# A nanobody meets a RelE-family toxin, one substitution at a time

A helix lined with charged side chains, a loop carrying hydrophobic ones, and a neighboring strand make up the surface this nanobody covers. They belong to a type II toxin-antitoxin system mRNA interferase toxin of the RelE/StbE family, from Roseateles.

The target sequence: MAIRWTRGALRNLQDLLAYIAADNPGRAVTFARELKDKIECLDEFPGLGHAGRMPGTRELVLHANYRVIYRTHAGTVQVLRIQHNAMRPR

The starting nanobody, 123 residues long: QVQLQESGGGLVQAGGSLRLTCALSERTLSNDLLGWFRQPPGKEREFVASLWNGDGITHYTDSVKGRFTISRDNAENTLYLQMNSLKTEDTAVYYCAARLRDRDNPDEFRAYWGQGTQVTVSS

In silico complex, binder last:
């Protein structure tokens, strides 16, 4: 199943990288790559996460404080957001 | 050739316990994903539990939280699913699955599935 990153999800990843780099630049690149690797598991396991709070979405815990929000549509996994638990949207 | 083989399935009364075992033929690396899926009679295969090899983060489908525990033994290269307080709706073929980094193309991952083991929970 193909994975499509929305512009919002790409921006979330960029913001996450910048946030971590402010405190630990040596870890920012490797951590972002770890999250990307985990999100890309949805190509084979799109049902891995659990039902999201928004109808039609799913959520997968990537790390202690991070999760991805995604959905499947027309045989494609759409990566919608990467979210820190303390910055949960209303 | 990566191979996964499940064992430990069987017939058990509701409220009982079973422990499923999955033997993997290859060592796992960081960011490898290990998991259990199940296919109830007449239904599609569904997610049960997963474990990330590197940081050990686990995830469970809601219907098994508090009853099932995924774990692994790195020394024996084995994945487990401890199933407690079994219910008739847990009846399914259980599959071990893994998403492993490709040894020849380390920027890629590949998915592997076991052949499945039957779990039947009687009332």
């Amino acid at each position: 199943m193909a994975i499509r990153w929305t512009r919002g999800a790409l921006r979330n990843l960029q913001d996450l990288l910048a946030y971590i780099a402010a405190d630990n630049p040596g870890r920012a690149v490797t951590f972002a790559r770890e999250l990307k690797d985990k999100i890309e598991c949805l190509d084979e396991f799109p049902g891995l996460g659990h039902a999201g709070r928004m109808p039609g979405t799913r959520e997968l815990v990537l790390h202690a404080n991070y999760r991805v929000i995604y959905r499947t549509h027309a045989g494609t996994v759409q990566v919608l957001r990467i979210q820190h638990n303390a910055m949960r949207p209303r | 050739q990566v191979q996964l083989q499940e064992s430990g399935g069987g017939l058990v009364q509701a409220g009982g316990s079973l422990r499923l075992t999955c033997a993997l033929s290859e060592r796992t690396l960081s960011n490898d994903l290990l998991g259990w899926f199940r296919q109830p009679p007449g239904k599609e295969r569904e997610f049960v539990a997963s474990l990330w090899n590197g940081d050990g983060i686990t995830h469970y489908t809601d219907s098994v939280k508090g009853r099932f525990t995924i774990s692994r033994d790195n020394a024996e290269n084995t994945l487990y699913l401890q199933m407690n307080s079994l219910k008739t709706e847990d009846t399914a073929v259980y599959y071990c699955a893994a998403r492993l980094r490709d040894r020849d193309n380390p920027d890629e991952f590949r998915a592997y599935w076991g052949q499945g083991t039957q779990v039947t929970v009687s009332s």

All structures and binding outcomes here are computed predictions, and none has been measured. Each variant makes one substitution in the nanobody and is compared with the parent, meaning the best design so far.

## CDR2 and CDR3 along the helix and loop

Binder S50, in CDR2, only grazes target L48. How does the S50T variant stack up against the parent on predicted binding? It is roughly level, so serine stays. Threonine settles against L48, but binder L33 loses its own contact with that residue, and binder R99 loses a hydrogen bond to the backbone of target D37. The gain and losses may cancel.

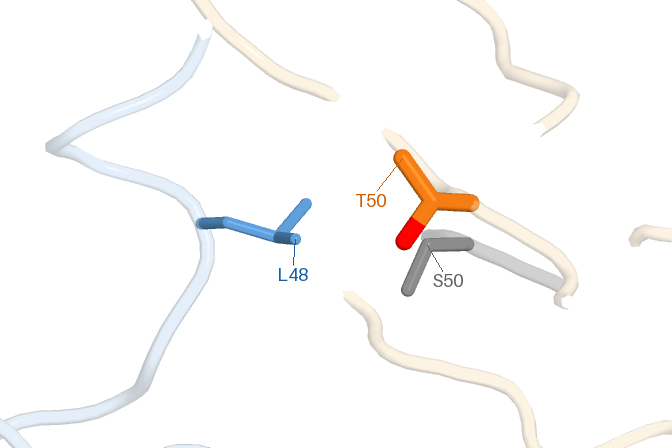
S50T beside target L48, with the old side chain in gray, the new one in orange and the target's residues in blue. Each close-up shows one of several predicted models, with close polar atoms joined by dashes; only those that persist from model to model count as bonds in the text.

R99V replaces a CDR3 arginine that hydrogen-bonds to the backbone of target D37 and E40, lies against C41 and F45, and forms a salt bridge with D43. Is the modelled binding stronger or weaker? Much weaker, and the nanobody can no longer be placed reliably on the target. Valine probably lacks both the reach and the polar tip that those interactions require.

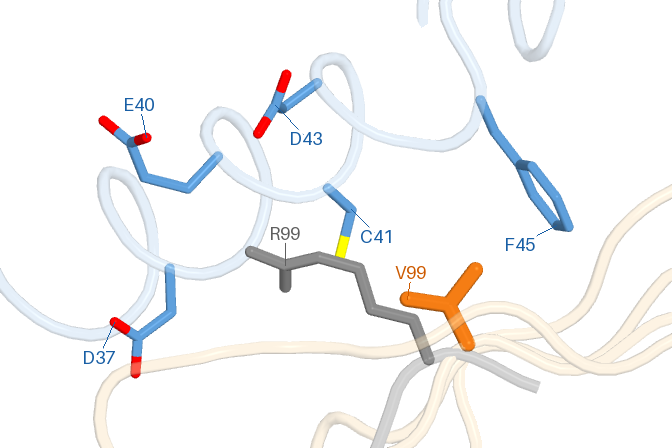
R99V with target D37, E40, C41, D43 and F45.

Back in CDR2, W52 rests against target K38 and C41. Is the interaction likely to be reinforced by W52F? Yes, the prediction improves, and this variant becomes the parent. Phenylalanine keeps those contacts and also reaches target L60, while binder N31 picks up K38. Binder R99 loses its bond to the D37 backbone. The smaller ring may simply fit better between helix and strand.

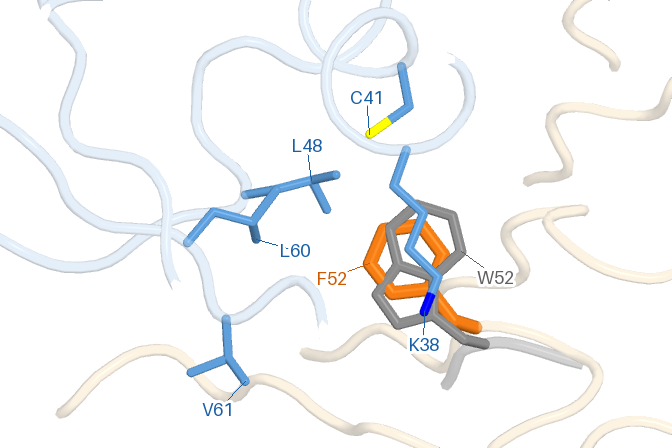
W52F among target K38, C41, L48, L60 and V61.

A111V enlarges a CDR3 alanine that touches target E44. Where does its predicted binding stand against the parent's? Ahead, and the substitution is carried forward. Valine touches both E44 and F45, plausibly covering more of the target's aromatic ring. Nearby, binder A97 gives up its contact with F45, and binder R99 regains the D37 backbone bond while losing its salt bridge to D43.

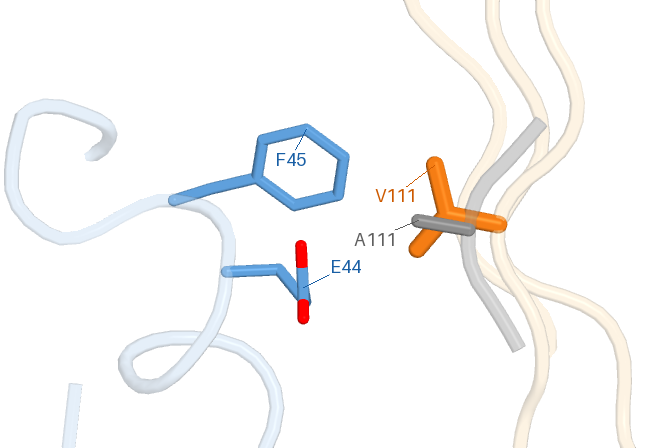
A111V next to target E44 and F45.

## Around the charged face of the helix

S30, in the binder's CDR1, makes no lasting contact with the target. Does S30P make the computed binding stronger or weaker? Stronger, so proline joins the parent. It makes no lasting contact either, and binder H59 loses touch with target V61, so the contacts do not explain the gain. Proline restricts the backbone and might steady the loop in a useful shape.

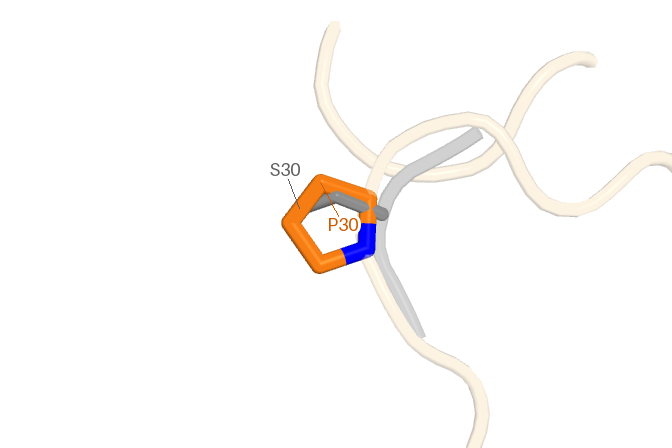
S30P, with no target residue close enough to be drawn.

Binder D55, in CDR2, forms a salt bridge with target K38 but also sits near the like-charged E34. Is D55M likely to reinforce the interaction? No, it is predicted to undermine it, and aspartate stays. Methionine leans on target H63 and A64, and binder F52 recovers a contact with L60 that had lapsed. These additions apparently do not repay the loss of the salt bridge.

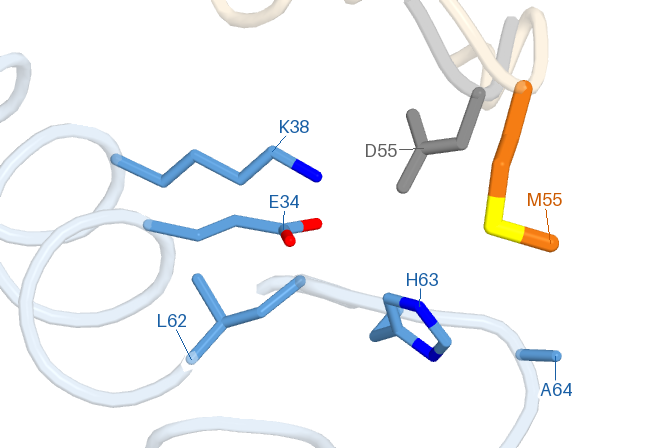
D55M with target E34, K38, L62, H63 and A64.

In the current parent, R99 hydrogen-bonds to the backbone of target D37 and lies across C41 and F45. How does R99I compare on predicted binding? It falls far behind, with no dependable binding arrangement, and is dropped. Isoleucine offers more hydrocarbon than valine but still no side-chain hydrogen bond, suggesting that hydrophobic bulk cannot stand in for arginine here.

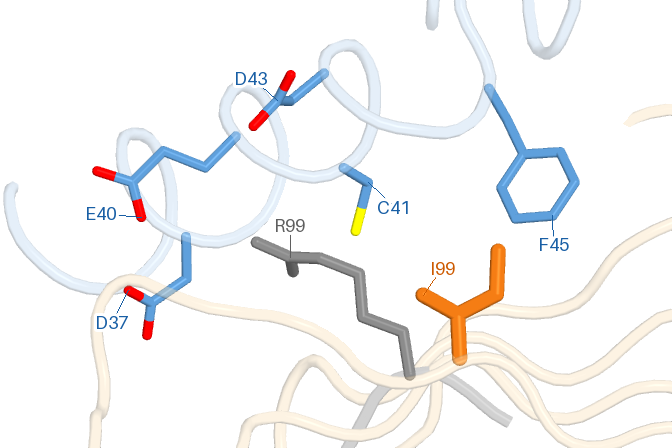
R99I with target D37, E40, C41, D43 and F45.

Binder N31, in CDR1, nestles against target E34 and D37 and hydrogen-bonds to the latter. Which word fits the expected binding of N31D, stronger or weaker? Weaker, by a wide margin, so asparagine stays. Aspartate loses those contacts and puts a negative charge near D37. The two side chains have nearly the same shape, which points to repulsion and the missing hydrogen-bond donor as the likely causes.

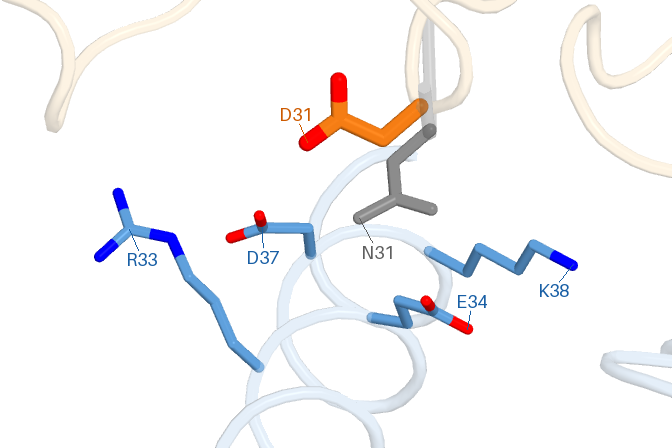
N31D beside target R33, E34, D37 and K38.

N53, in the binder's CDR2, has no consistent partner on the target. Is N53W likely to strengthen the interaction? Yes, predicted binding improves, and the variant becomes the parent. Tryptophan finds no consistent partner either, and the other contacts are unchanged, leaving this gain unexplained.

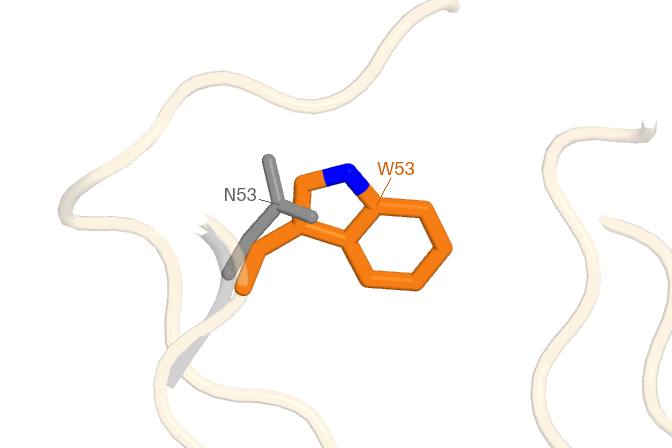
N53W, with no target residue near enough to appear.

With W53 in place, binder N31 still touches target E34 and hydrogen-bonds to D37. How does N31D stack up against this parent? It is far behind on predicted binding and is again set aside. Aspartate once more sits near the like charge of D37, and this time binder R99 also loses its bond to that residue's backbone. The change in CDR2 seems to do nothing to ease the mismatch.

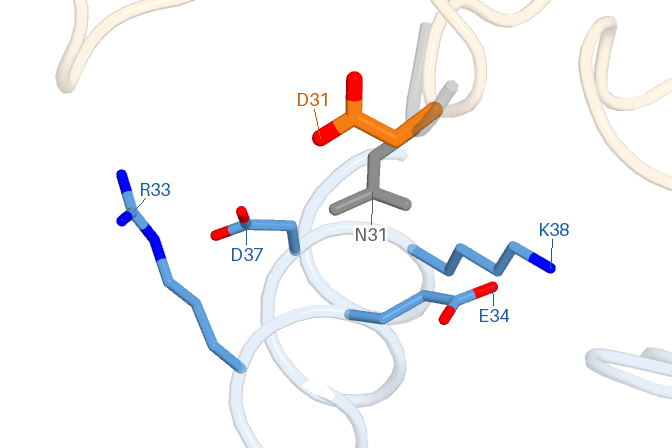
N31D in the W53 parent, with target R33, E34, D37 and K38.

## The patch around target C41, F45 and L48

F52L puts a branched aliphatic side chain where the binder's phenylalanine meets target K38 and C41. Is binding predicted to be stronger or weaker? Far weaker, and phenylalanine is retained. The modelled complex is too uncertain to assign new contacts. Since both tryptophan and phenylalanine support a defined interface, a flat aromatic face probably matters here, with the smaller ring preferred.

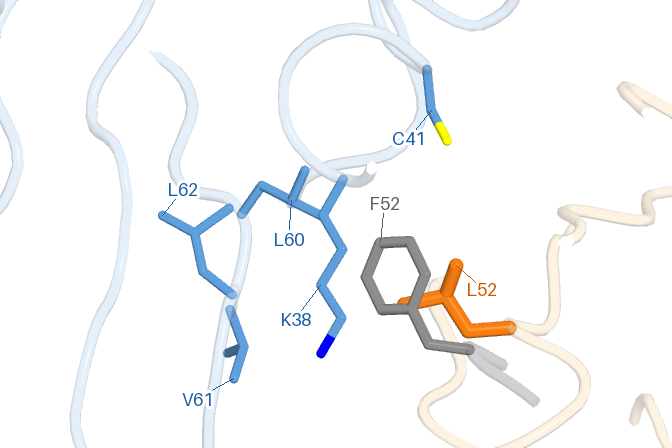
F52L among target K38, C41, L60, V61 and L62.

Binder L33, in CDR1, touches target C41, F45 and L48. Is the interaction likely to be reinforced by L33F? No, the prediction worsens, and leucine stays. Phenylalanine reaches the same residues, but binder V111 loses target F45 and binder R99 loses its bond to the D37 backbone. The larger ring may crowd its neighbors in an already filled space.

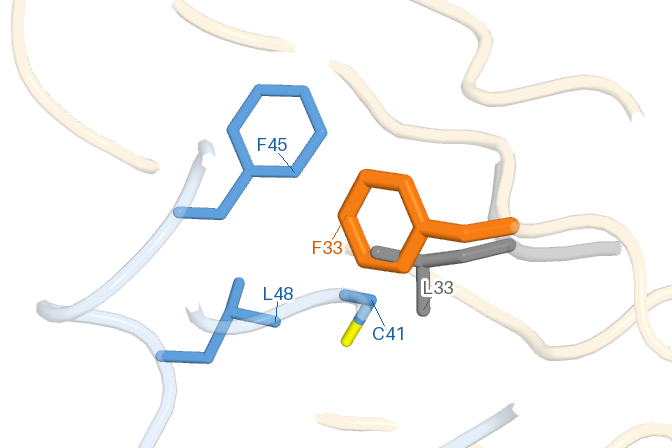
L33F against target C41, F45 and L48.

R99N puts a short, neutral amide in place of the arginine that now bonds to the backbone of target D37 and E40 and covers C41 and F45. Where does it land relative to the parent on computed binding? Behind, so arginine remains. Asparagine keeps only the F45 contact. The setback is smaller than those with valine and isoleucine, perhaps because a polar group is better tolerated here even when too short to reach the target's backbone.

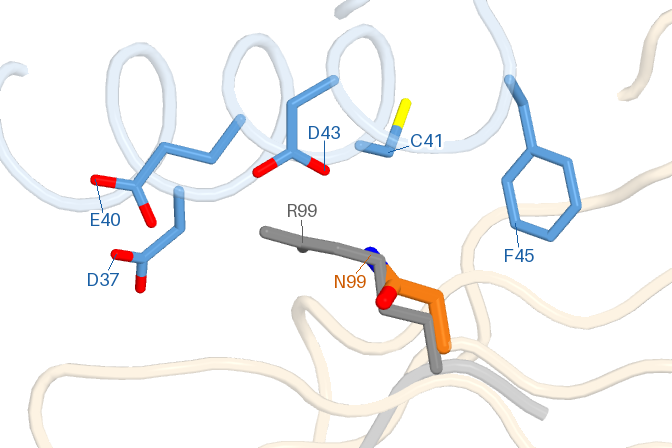
R99N with target D37, E40, C41, D43 and F45.

S50Q lengthens the CDR2 serine that just brushes target L48. Should we expect stronger or weaker binding? The prediction is weaker, and serine is kept. Glutamine makes fuller contact with L48, and binder H59 now touches that leucine too, so the contacts alone do not explain the decline. The site may tolerate a small residue such as threonine but struggle to accommodate a long polar one.

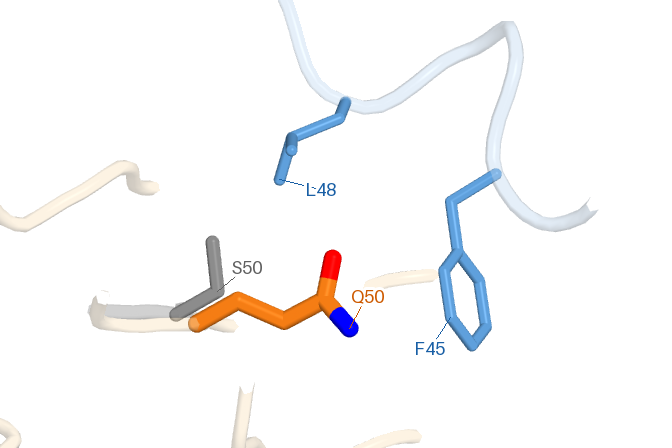
S50Q near target F45 and L48.

## Beside target D37

The ring of F109, in the binder's CDR3, lies against target D37. Is F109L likely to reinforce the interaction? No, it is predicted to undermine it severely, and the parent stands. Leucine has no persistent target contact, and binder R99 loses its bond to the D37 backbone. The ring may both cover this part of the helix and help hold the arginine in position.

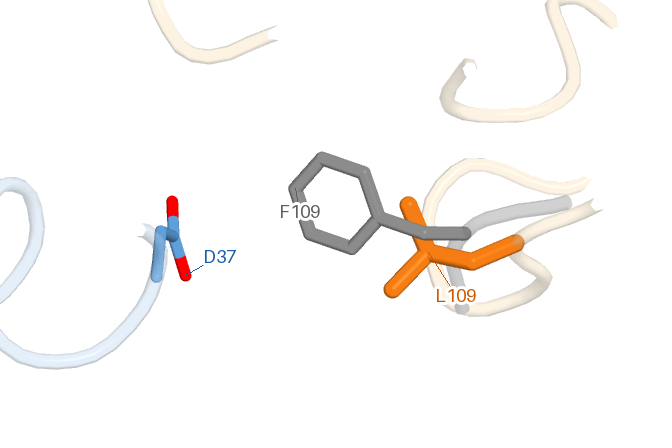
F109L beside target D37.

N31F places an aromatic ring where the binder's asparagine meets target E34 and hydrogen-bonds to D37. How does this variant measure up on predicted binding? It trails the parent badly and is not kept. Phenylalanine finds no stable contact, and binder R99 again loses its D37 backbone bond. Taken with N31D, this suggests that the position needs a compact hydrogen-bond donor, and that merely avoiding negative charge is not enough.

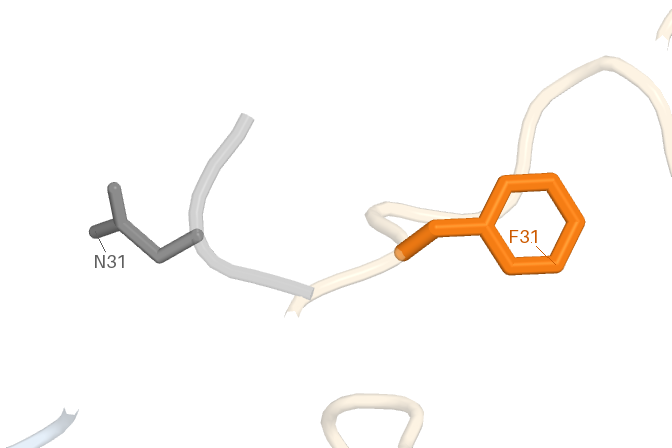
N31F, with the old binder laid onto the new pose and no target residue close enough to be drawn.

## The interface as a whole

The best design combines S30P, W52F, N53W and A111V. Its predicted binding is far better than that of the starting nanobody, and its interface is modelled with confidence.

Its sequence: QVQLQESGGGLVQAGGSLRLTCALSERTLPNDLLGWFRQPPGKEREFVASLFWGDGITHYTDSVKGRFTISRDNAENTLYLQMNSLKTEDTAVYYCAARLRDRDNPDEFRVYWGQGTQVTVSS

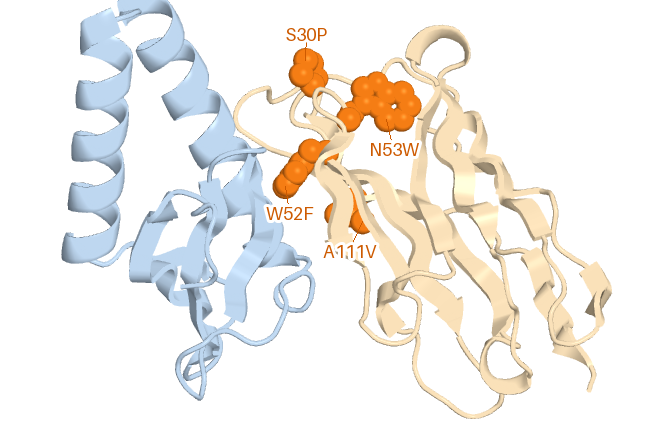
The whole final complex, with the target in pale blue, the binder in pale orange and the side chains that differ from the start as orange spheres.

Along the target's helix, the predictions favor specific polar partners. Binder N31 hydrogen-bonds to target D37, binder R99 reaches the backbone of D37 and E40, and binder D55 pairs with K38. Aromatic rings complete this face, with binder F109 against D37 and binder F52 against K38 and C41. Binder R101 also forms a salt bridge with D37, though no variant tests it.

Around target F45 and L48, the predictions favor medium-sized hydrophobic side chains, namely binder L33 and V111, and a small residue at position 50. The framework's F37, F47 and W113 help cover this patch, while binder I57 and H59 meet the strand, all likewise untested. Binder P30 and W53 are favored without any steady contact of their own.

The changes to avoid, according to the predictions, are an acid or a bulky ring at binder position 31, a shorter uncharged residue at 99, leucine in place of the rings at 52 and 109, and much extra bulk at 33 or 50. Trading the salt bridge at 55 for hydrophobic contact is also disfavored: on this surface, touching more of the target does not by itself improve predicted binding.